Mutating a nanobody against an MPN domain-containing protein

The target, an MPN domain-containing protein from the Terrabacteria group: MVVADGPLVLPRSLQNEIVAHAKAGLPNEACGILGGRDGTATRFFPAINGQPSPYFYDIDSQDLLRIVLEIEDADEDIVCIYHSHVESPAFPSRTDVELAAWPDAAYLIVSLGSEPPEVKAFAIRDGKISRREITLTD

The starting nanobody: QVQLVETGGGLVQPGGSLRLSCTASGFTVNRYHMTWYRQAPGKQRELVAVIYAINGTTNYTDSVRGRFTISRDNTKNMVYLQMNSLKPEDTAVYYCNVLNSKSWGQGTQVTVSS

Here is the predicted structure of the unmutated complex.
């Protein structure tokens, strides 16, 4: 597996879409995927939470396959997996770590427990959490 | 050190079966979305099957659905592809990988020919 430890380069427009999707998902966690290249996000794929819950998320498996195929057809990569926390801080929960399956992607967490929402990114590999910086762009 | 080694390919007649194996080291296969891809001569590599992390839900491309089965053995840290009712158009090099990984192994050649 190739480890991408550089910053997540995130257009402000994509962060705004993630936050809007997170708010629209209340009272449940929202989730989705950003496509792009070399740690730079360029495409937004809001996903269906296959098991709606205010405490965790699980991307619907058919929706996930659709998104993966669409990204691959564009000769891109999955650069980010995002989800929201309804009340807890922007930090991976035990369940988030247990369910993490994307060692080469940034995990972006939007916490709706404060206003403005807290947004942070991480790498999660074999149960280990490390912080990833977000570089916002215009 | 992360490695994936594909085995089990060979020459088989149309309608035959093969079982491919993927031996993983350096990580635990049930924690990641594991895939089989294939690449036929002159074509792009294409996804064939996926087994999702933890819960083990599977999915397939339409061309192999009902004929191929992806599975894993967490005790042996292996992923398998059972290929039944093989057709000449299944001829390709088959690769095992973690979903979204850019690191490819050597693959294993499957040739379906009379």
């Amino acid at each position: 597996m190739v480890v991408a430890d550089g910053p997540l380069v995130l257009p402000r427009s994509l962060q705004n879409e993630i936050v809007a999707h997170a708010k629209a998902g209340l009272p449940n966690e929202a989730c989705g995927i950003l496509g792009g290249r070399d740690g730079t996000a360029t495409r937004f794929f809001p996903a269906i939470n296959g098991q709606p819950s205010p405490y965790f998320y699980d991307i619907d498996s058919q929706d996930l396959l659709r998104i993966v195929l669409e990204i691959e057809d564009a000769d891109e990569d999955i650069v980010c997996i995002y989800h929201s926390h309804v009340e807890s801080p922007a930090f991976p929960s035990r369940t988030d770590v247990e369910l993490a399956a994307w060692p080469d992607a940034a995990y972006l967490i939007v916490s709706l427990g404060s206003e403005p929402p807290e947004v942070k990114a991480f790498a999660i590999r074999d149960g280990k959490i490390s912080r990833r910086e977000i570089t916002l762009t215009d | 050190q992360v490695q994936l080694v594909e085995t089990g390919g060979g020459l088989v007649q149309p309608g035959g079966s093969l079982r491919l194996s993927c031996t993983a080291s350096g990580f635990t296969v049930n924690r990641y979305h594991m895939t089989w891809y294939r690449q036929a001569p002159g074509k792009q590599r294409e996804l064939v099957a996926v087994i999702y992390a933890i819960n083990g839900t599977t999915n397939y491309t339409d061309s192999v659905r009902g004929r191929f089965t992806i599975s894993r053995d967490n005790t042996k840290n292996m992923v398998y592809l059972q290929m039944n009712s093989l057709k000449p158009e299944d001829t390709a090099v088959y690769y095992c990988n973690v979903l979204n990984s850019k690191s490819w192994g050597q693959g294993t050649q499957v040739t379906v020919s009379s």

The site included a helical stretch of the target from Ser61 to Glu72, strand residues Asp77 and Ile78, and a helix end and loop from Glu98 to Asp104. The binder met the helical stretch with CDR2 and its framework, the loop with CDR1 and CDR3, and the strand with CDR3. Numbering is sequential along each chain, not by an antibody scheme.

No binder here was made or assayed; all structures and binding effects are predictions. Each round mutated the best design so far, the incumbent.

The first round, Y52I in CDR2, matched the starting design in predicted binding. Tyr52 had touched target Ser61 and Leu64 and hydrogen-bonded to the Ser61 backbone. Isoleucine kept only the Ser61 contact, while binder Leu47 gained one with target Leu65, perhaps in compensation. The mutation was not kept.

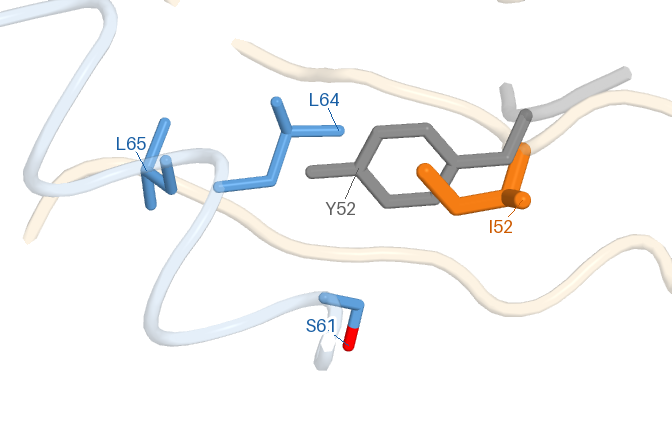
Y52I beside target Ser61, Leu64 and Leu65, with the old side chain gray, the new one orange and target residues blue. Here and below, any dashes link polar atoms that lie close in one sampled model; some don't hold up in repeat predictions, and the text doesn't count them.

H33N in CDR1 with N59F in CDR2 gave what was likely a far poorer binder. His33 had rested against target Ala101 and Trp102, and Asn59 against Leu65. The mutant could not be placed reliably on the target, so neither mutation could be singled out.

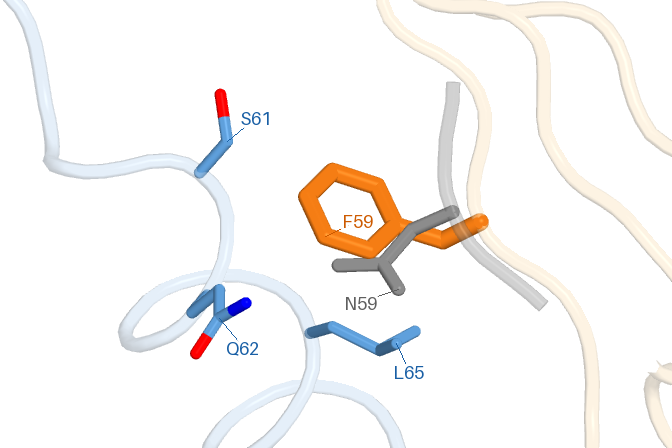
N59F beside target Ser61, Gln62 and Leu65.

With I54H and T57I in CDR2, the complex was expected to form more readily. His54 preserved isoleucine's contact with target Leu99 and added a hydrogen bond to the Glu98 backbone. Position 57 only grazed target Ser61 before and after, and binder Arg31 picked up target Asp126. A polar ring suits the exposed backbone at a helix end, though its contribution was not isolated. Both mutations entered the incumbent.

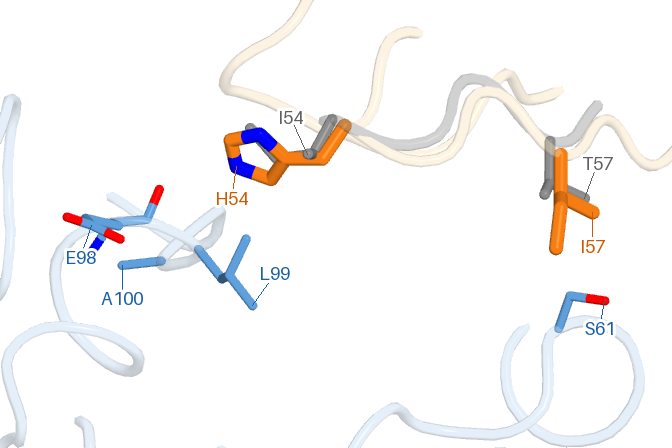
I54H and T57I beside target Ser61, Glu98, Leu99 and Ala100.

H54P lowered predicted affinity. Proline still touched target Leu99 but, having no hydrogen-bond donor, lost the bond to Glu98. It may also have constrained the loop.

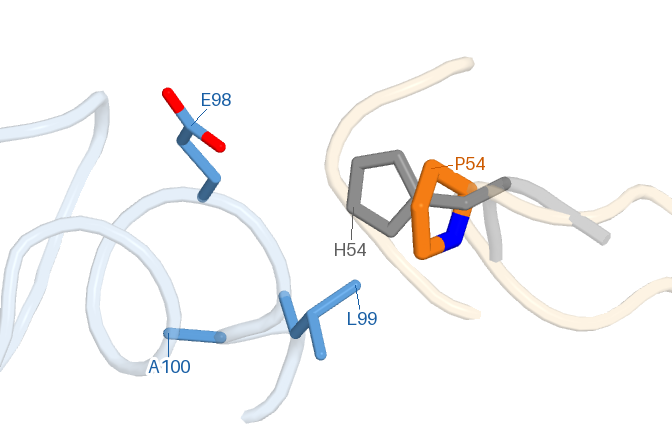
H54P beside target Glu98, Leu99 and Ala100.

The binder carrying R31G in CDR1 and N100R in CDR3 fell far below the incumbent in modelled binding. Gly31 gave up target Asp126, and the binder's Val2 and Tyr32 lost target Met1 and Ala101, respectively. Arg100 formed salt bridges with target Glu72 and Asp77 and traded asparagine's hydrogen bond to the Ile78 backbone for one to the Glu76 backbone. Whichever mutation was responsible, the new charge pairs did not rescue the design.

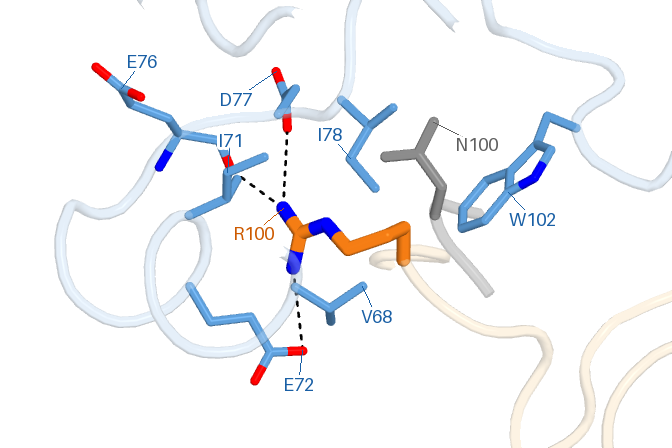
N100R among target Val68, Ile71, Glu72, Glu76, Asp77, Ile78 and Trp102.

N30I in CDR1 with H54Y likely made a much weaker binder. Position 30 had no lasting target contact in either form, and Tyr54 reproduced histidine's interactions with target Glu98 and Leu99. Only binder Val2's contact with target Met1 disappeared, which hardly explains so large a drop.

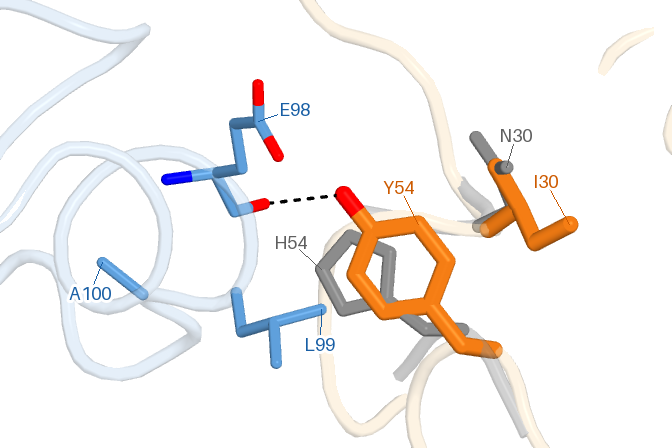
H54Y and N30I, with target Glu98, Leu99 and Ala100.

After N100K alone, the complex was predicted to form less readily. Like arginine, lysine stayed against target Ile78 and Trp102 but moved its hydrogen bond from the Ile78 backbone to that of Glu76. I would infer that asparagine's short reach suits this strand better than a long, positive side chain does.

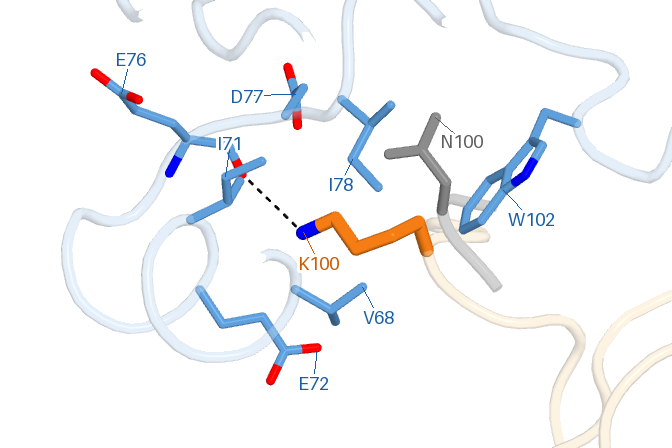
N100K among target Val68, Ile71, Glu72, Glu76, Asp77, Ile78 and Trp102.

R31I raised predicted affinity and was carried forward. Arginine had leaned on target Asp126, whereas isoleucine only brushed it, Ala100 and Ala101. Far away, the binder's framework Thr61 gained a contact with target Leu69. The binder may have settled differently, since the local contacts did not account for the gain.

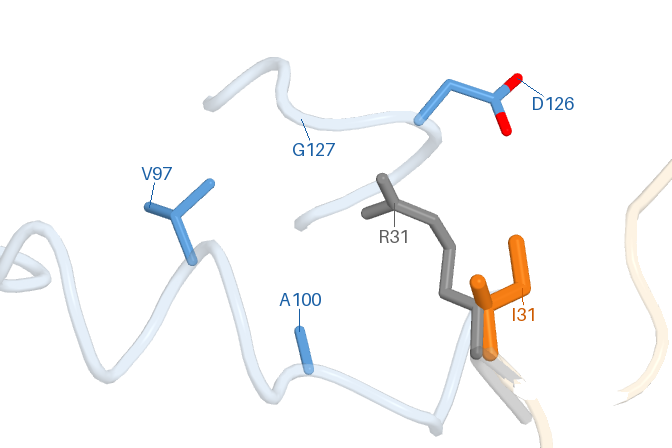
R31I near target Val97, Ala100, Asp126 and Gly127.

The design with L99Y in CDR3 badly underperformed the incumbent in computed binding. Tyrosine touched target Val68 and Trp102, as leucine had, and binder His33 gained a hydrogen bond to Trp102, but binder Thr61 lost target Leu69. The larger ring may have fitted poorly in this hydrophobic spot and shifted the binder.

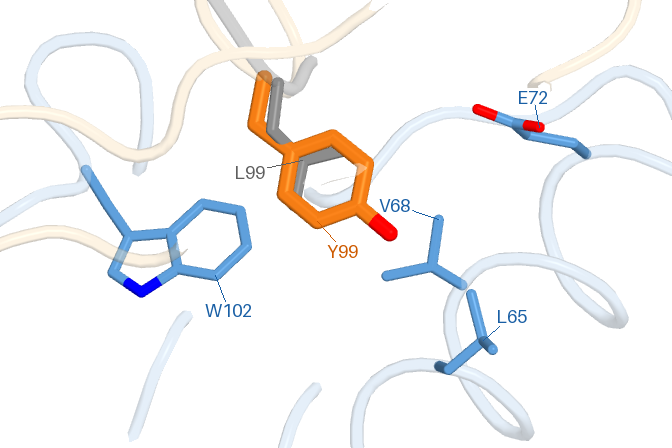
L99Y beside target Leu65, Val68, Glu72 and Trp102.

S101T in CDR3 was likely on par with the incumbent and was not kept. Serine had skimmed target Met1 and Asp104. Threonine, a methyl group larger, made fuller contact with Asp104, apparently to little effect.

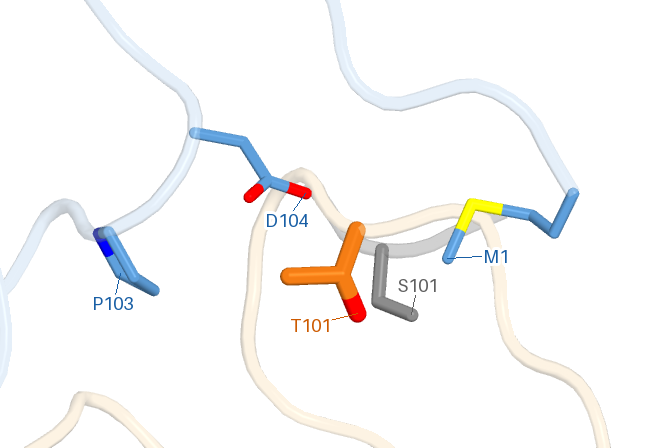
S101T near target Met1, Pro103 and Asp104.

With N59S, the complex was expected to form about as readily, and Asn59 stayed. Both small polar residues lay against target Leu65, so the amide seemed dispensable in this background.

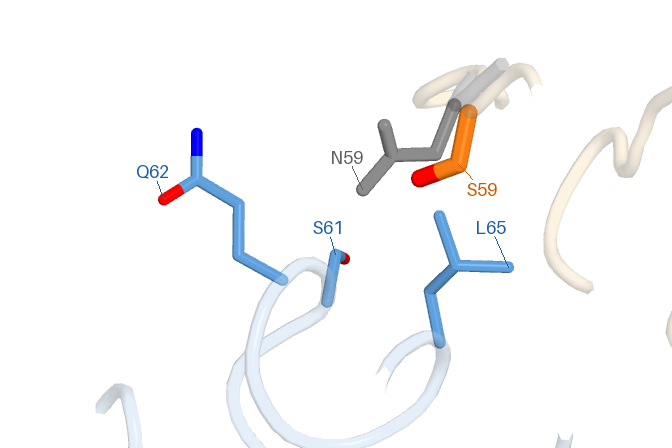
N59S beside target Ser61, Gln62 and Leu65.

K102H in CDR3 left predicted affinity essentially unchanged and was set aside. Lysine's salt bridge with target Asp77 became a hydrogen bond from histidine, suggesting that a polar partner sufficed without a full charge.

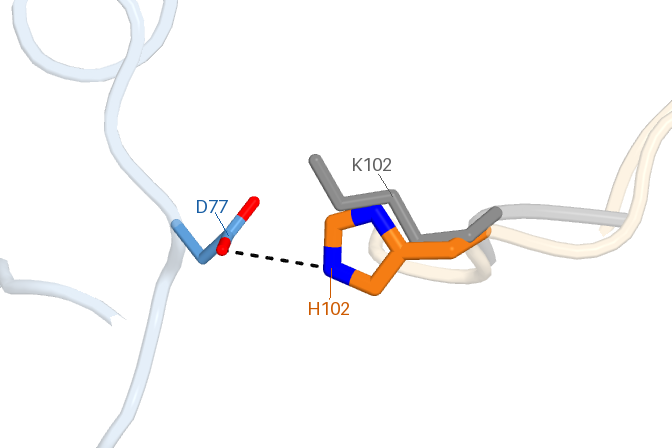
K102H beside target Asp77.

The Y32H binder trailed the incumbent by a wide margin in modelled binding. Tyr32, in CDR1, had covered both Ala101 and Pro103 of the target, while histidine held only Pro103. This nonpolar stretch of loop probably needed the larger, more hydrophobic ring.

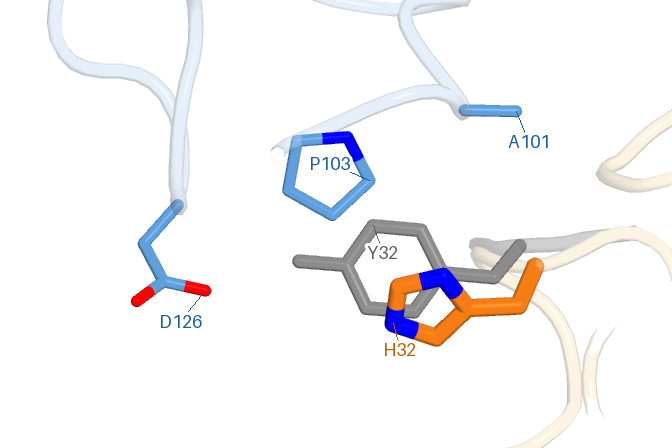
Y32H near target Ala101, Pro103 and Asp126.

L99F was likely a far poorer binder. Phenylalanine retained leucine's contacts with target Val68 and Trp102, but binder Thr61 again left target Leu69. Because it fared like tyrosine without having a hydroxyl, the bulk or flat shape of the ring was the probable cause.

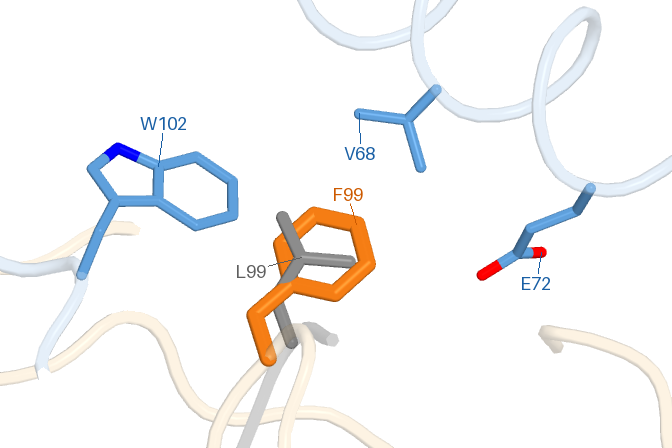
L99F beside target Val68, Glu72 and Trp102.

With Y52N, the complex was predicted to form more readily, and this design became the incumbent. Asparagine gave up tyrosine's hydrogen bond to target Ser61 and scarcely reached Ser61 or Leu64, while binder His54 lost its bond to target Glu98. However, the binder's His33, Leu47 and Ile57 gained contacts with target Leu64, Leu65 and Ser61, respectively, and binder Asn59 now hydrogen-bonded to Ser61. Removing the ring may have let these neighbors close on the helix. Isoleucine had brought no gain in an earlier background, so polarity or shape may also have mattered.

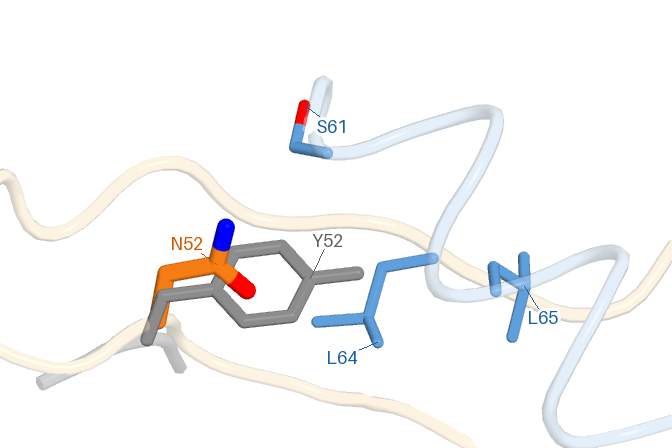
Y52N beside target Ser61, Leu64 and Leu65.

Y32M with N59Y sharply lowered predicted affinity. Met32 kept target Ala101 but lost Pro103. Tyr59 still touched target Gln62 and Leu65 but lacked asparagine's hydrogen bonds to the Ser61 side chain and backbone. The binder's His33 and Thr61 also lost target Ala101 and Leu69, respectively. Either mutation, or both, could have done the damage.

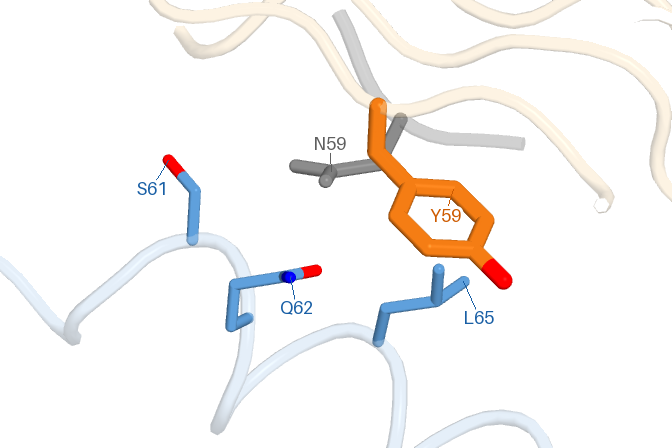
N59Y beside target Ser61, Gln62 and Leu65.

The binder carrying V50L in CDR2 matched the incumbent in computed binding and was not kept. Valine had just brushed target Leu65, whereas leucine reached both Leu64 and Leu65. Binder Leu47 lost target Leu65, however, and binder Asn100 lost target Trp102, so the changes may have cancelled.

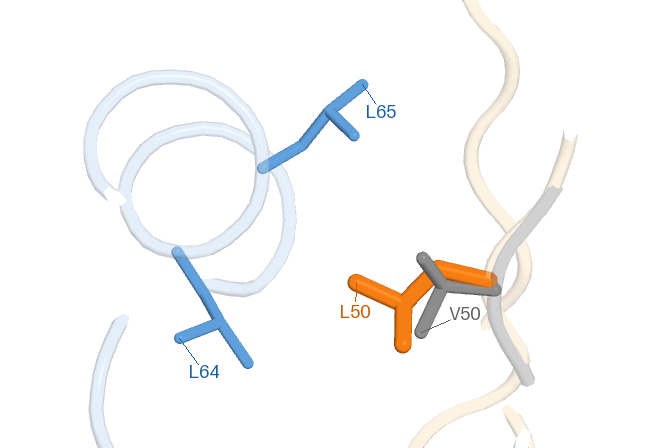
V50L beside target Leu64 and Leu65.

The best design overall carried R31I, Y52N, I54H and T57I. It was predicted to bind far better than the start, with a confidently modelled interface in which binder His54 now hydrogen-bonded to the backbone of target Leu99.

Its sequence: QVQLVETGGGLVQPGGSLRLSCTASGFTVNIYHMTWYRQAPGKQRELVAVINAHNGITNYTDSVRGRFTISRDNTKNMVYLQMNSLKPEDTAVYYCNVLNSKSWGQGTQVTVSS

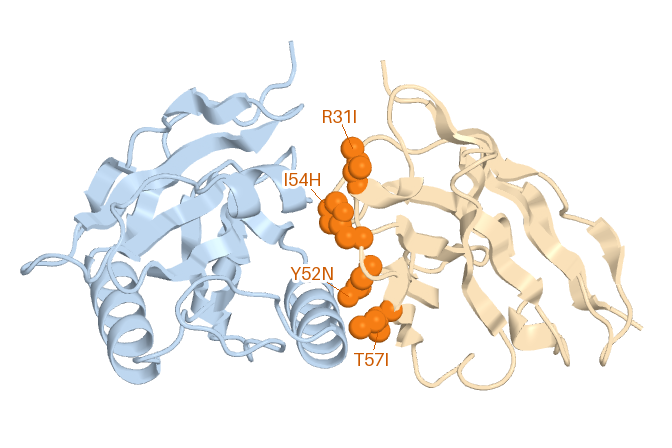
The final complex, with the target pale blue, the binder pale orange and side chains that differ from the start as orange spheres.

For this target, the predictions favor leucine at binder position 99 against target Val68 and Trp102, tyrosine at 32 across Ala101 and Pro103, and asparagine at 100 for the Ile78 backbone. They favor asparagine over tyrosine at 52, isoleucine over arginine at 31, and histidine at 54, introduced alongside Ile57. Binder His33 against target Trp102, Tyr37 at Glu72 and Leu47 on Leu65 and Leu69 also carried the modelled interface, though none was tested alone. Position 59 accepted small polar residues, 102 either lysine or histidine facing target Asp77, and 50 and 101 a little extra bulk.

The predictions argue against aromatic rings at binder position 99, long positive side chains at 100, proline at 54 and replacing Tyr32. Aromatics at 59 are suspect, though they appeared only in paired mutations. Overall, the models favor side chains that fit closely over larger ones that merely add contacts.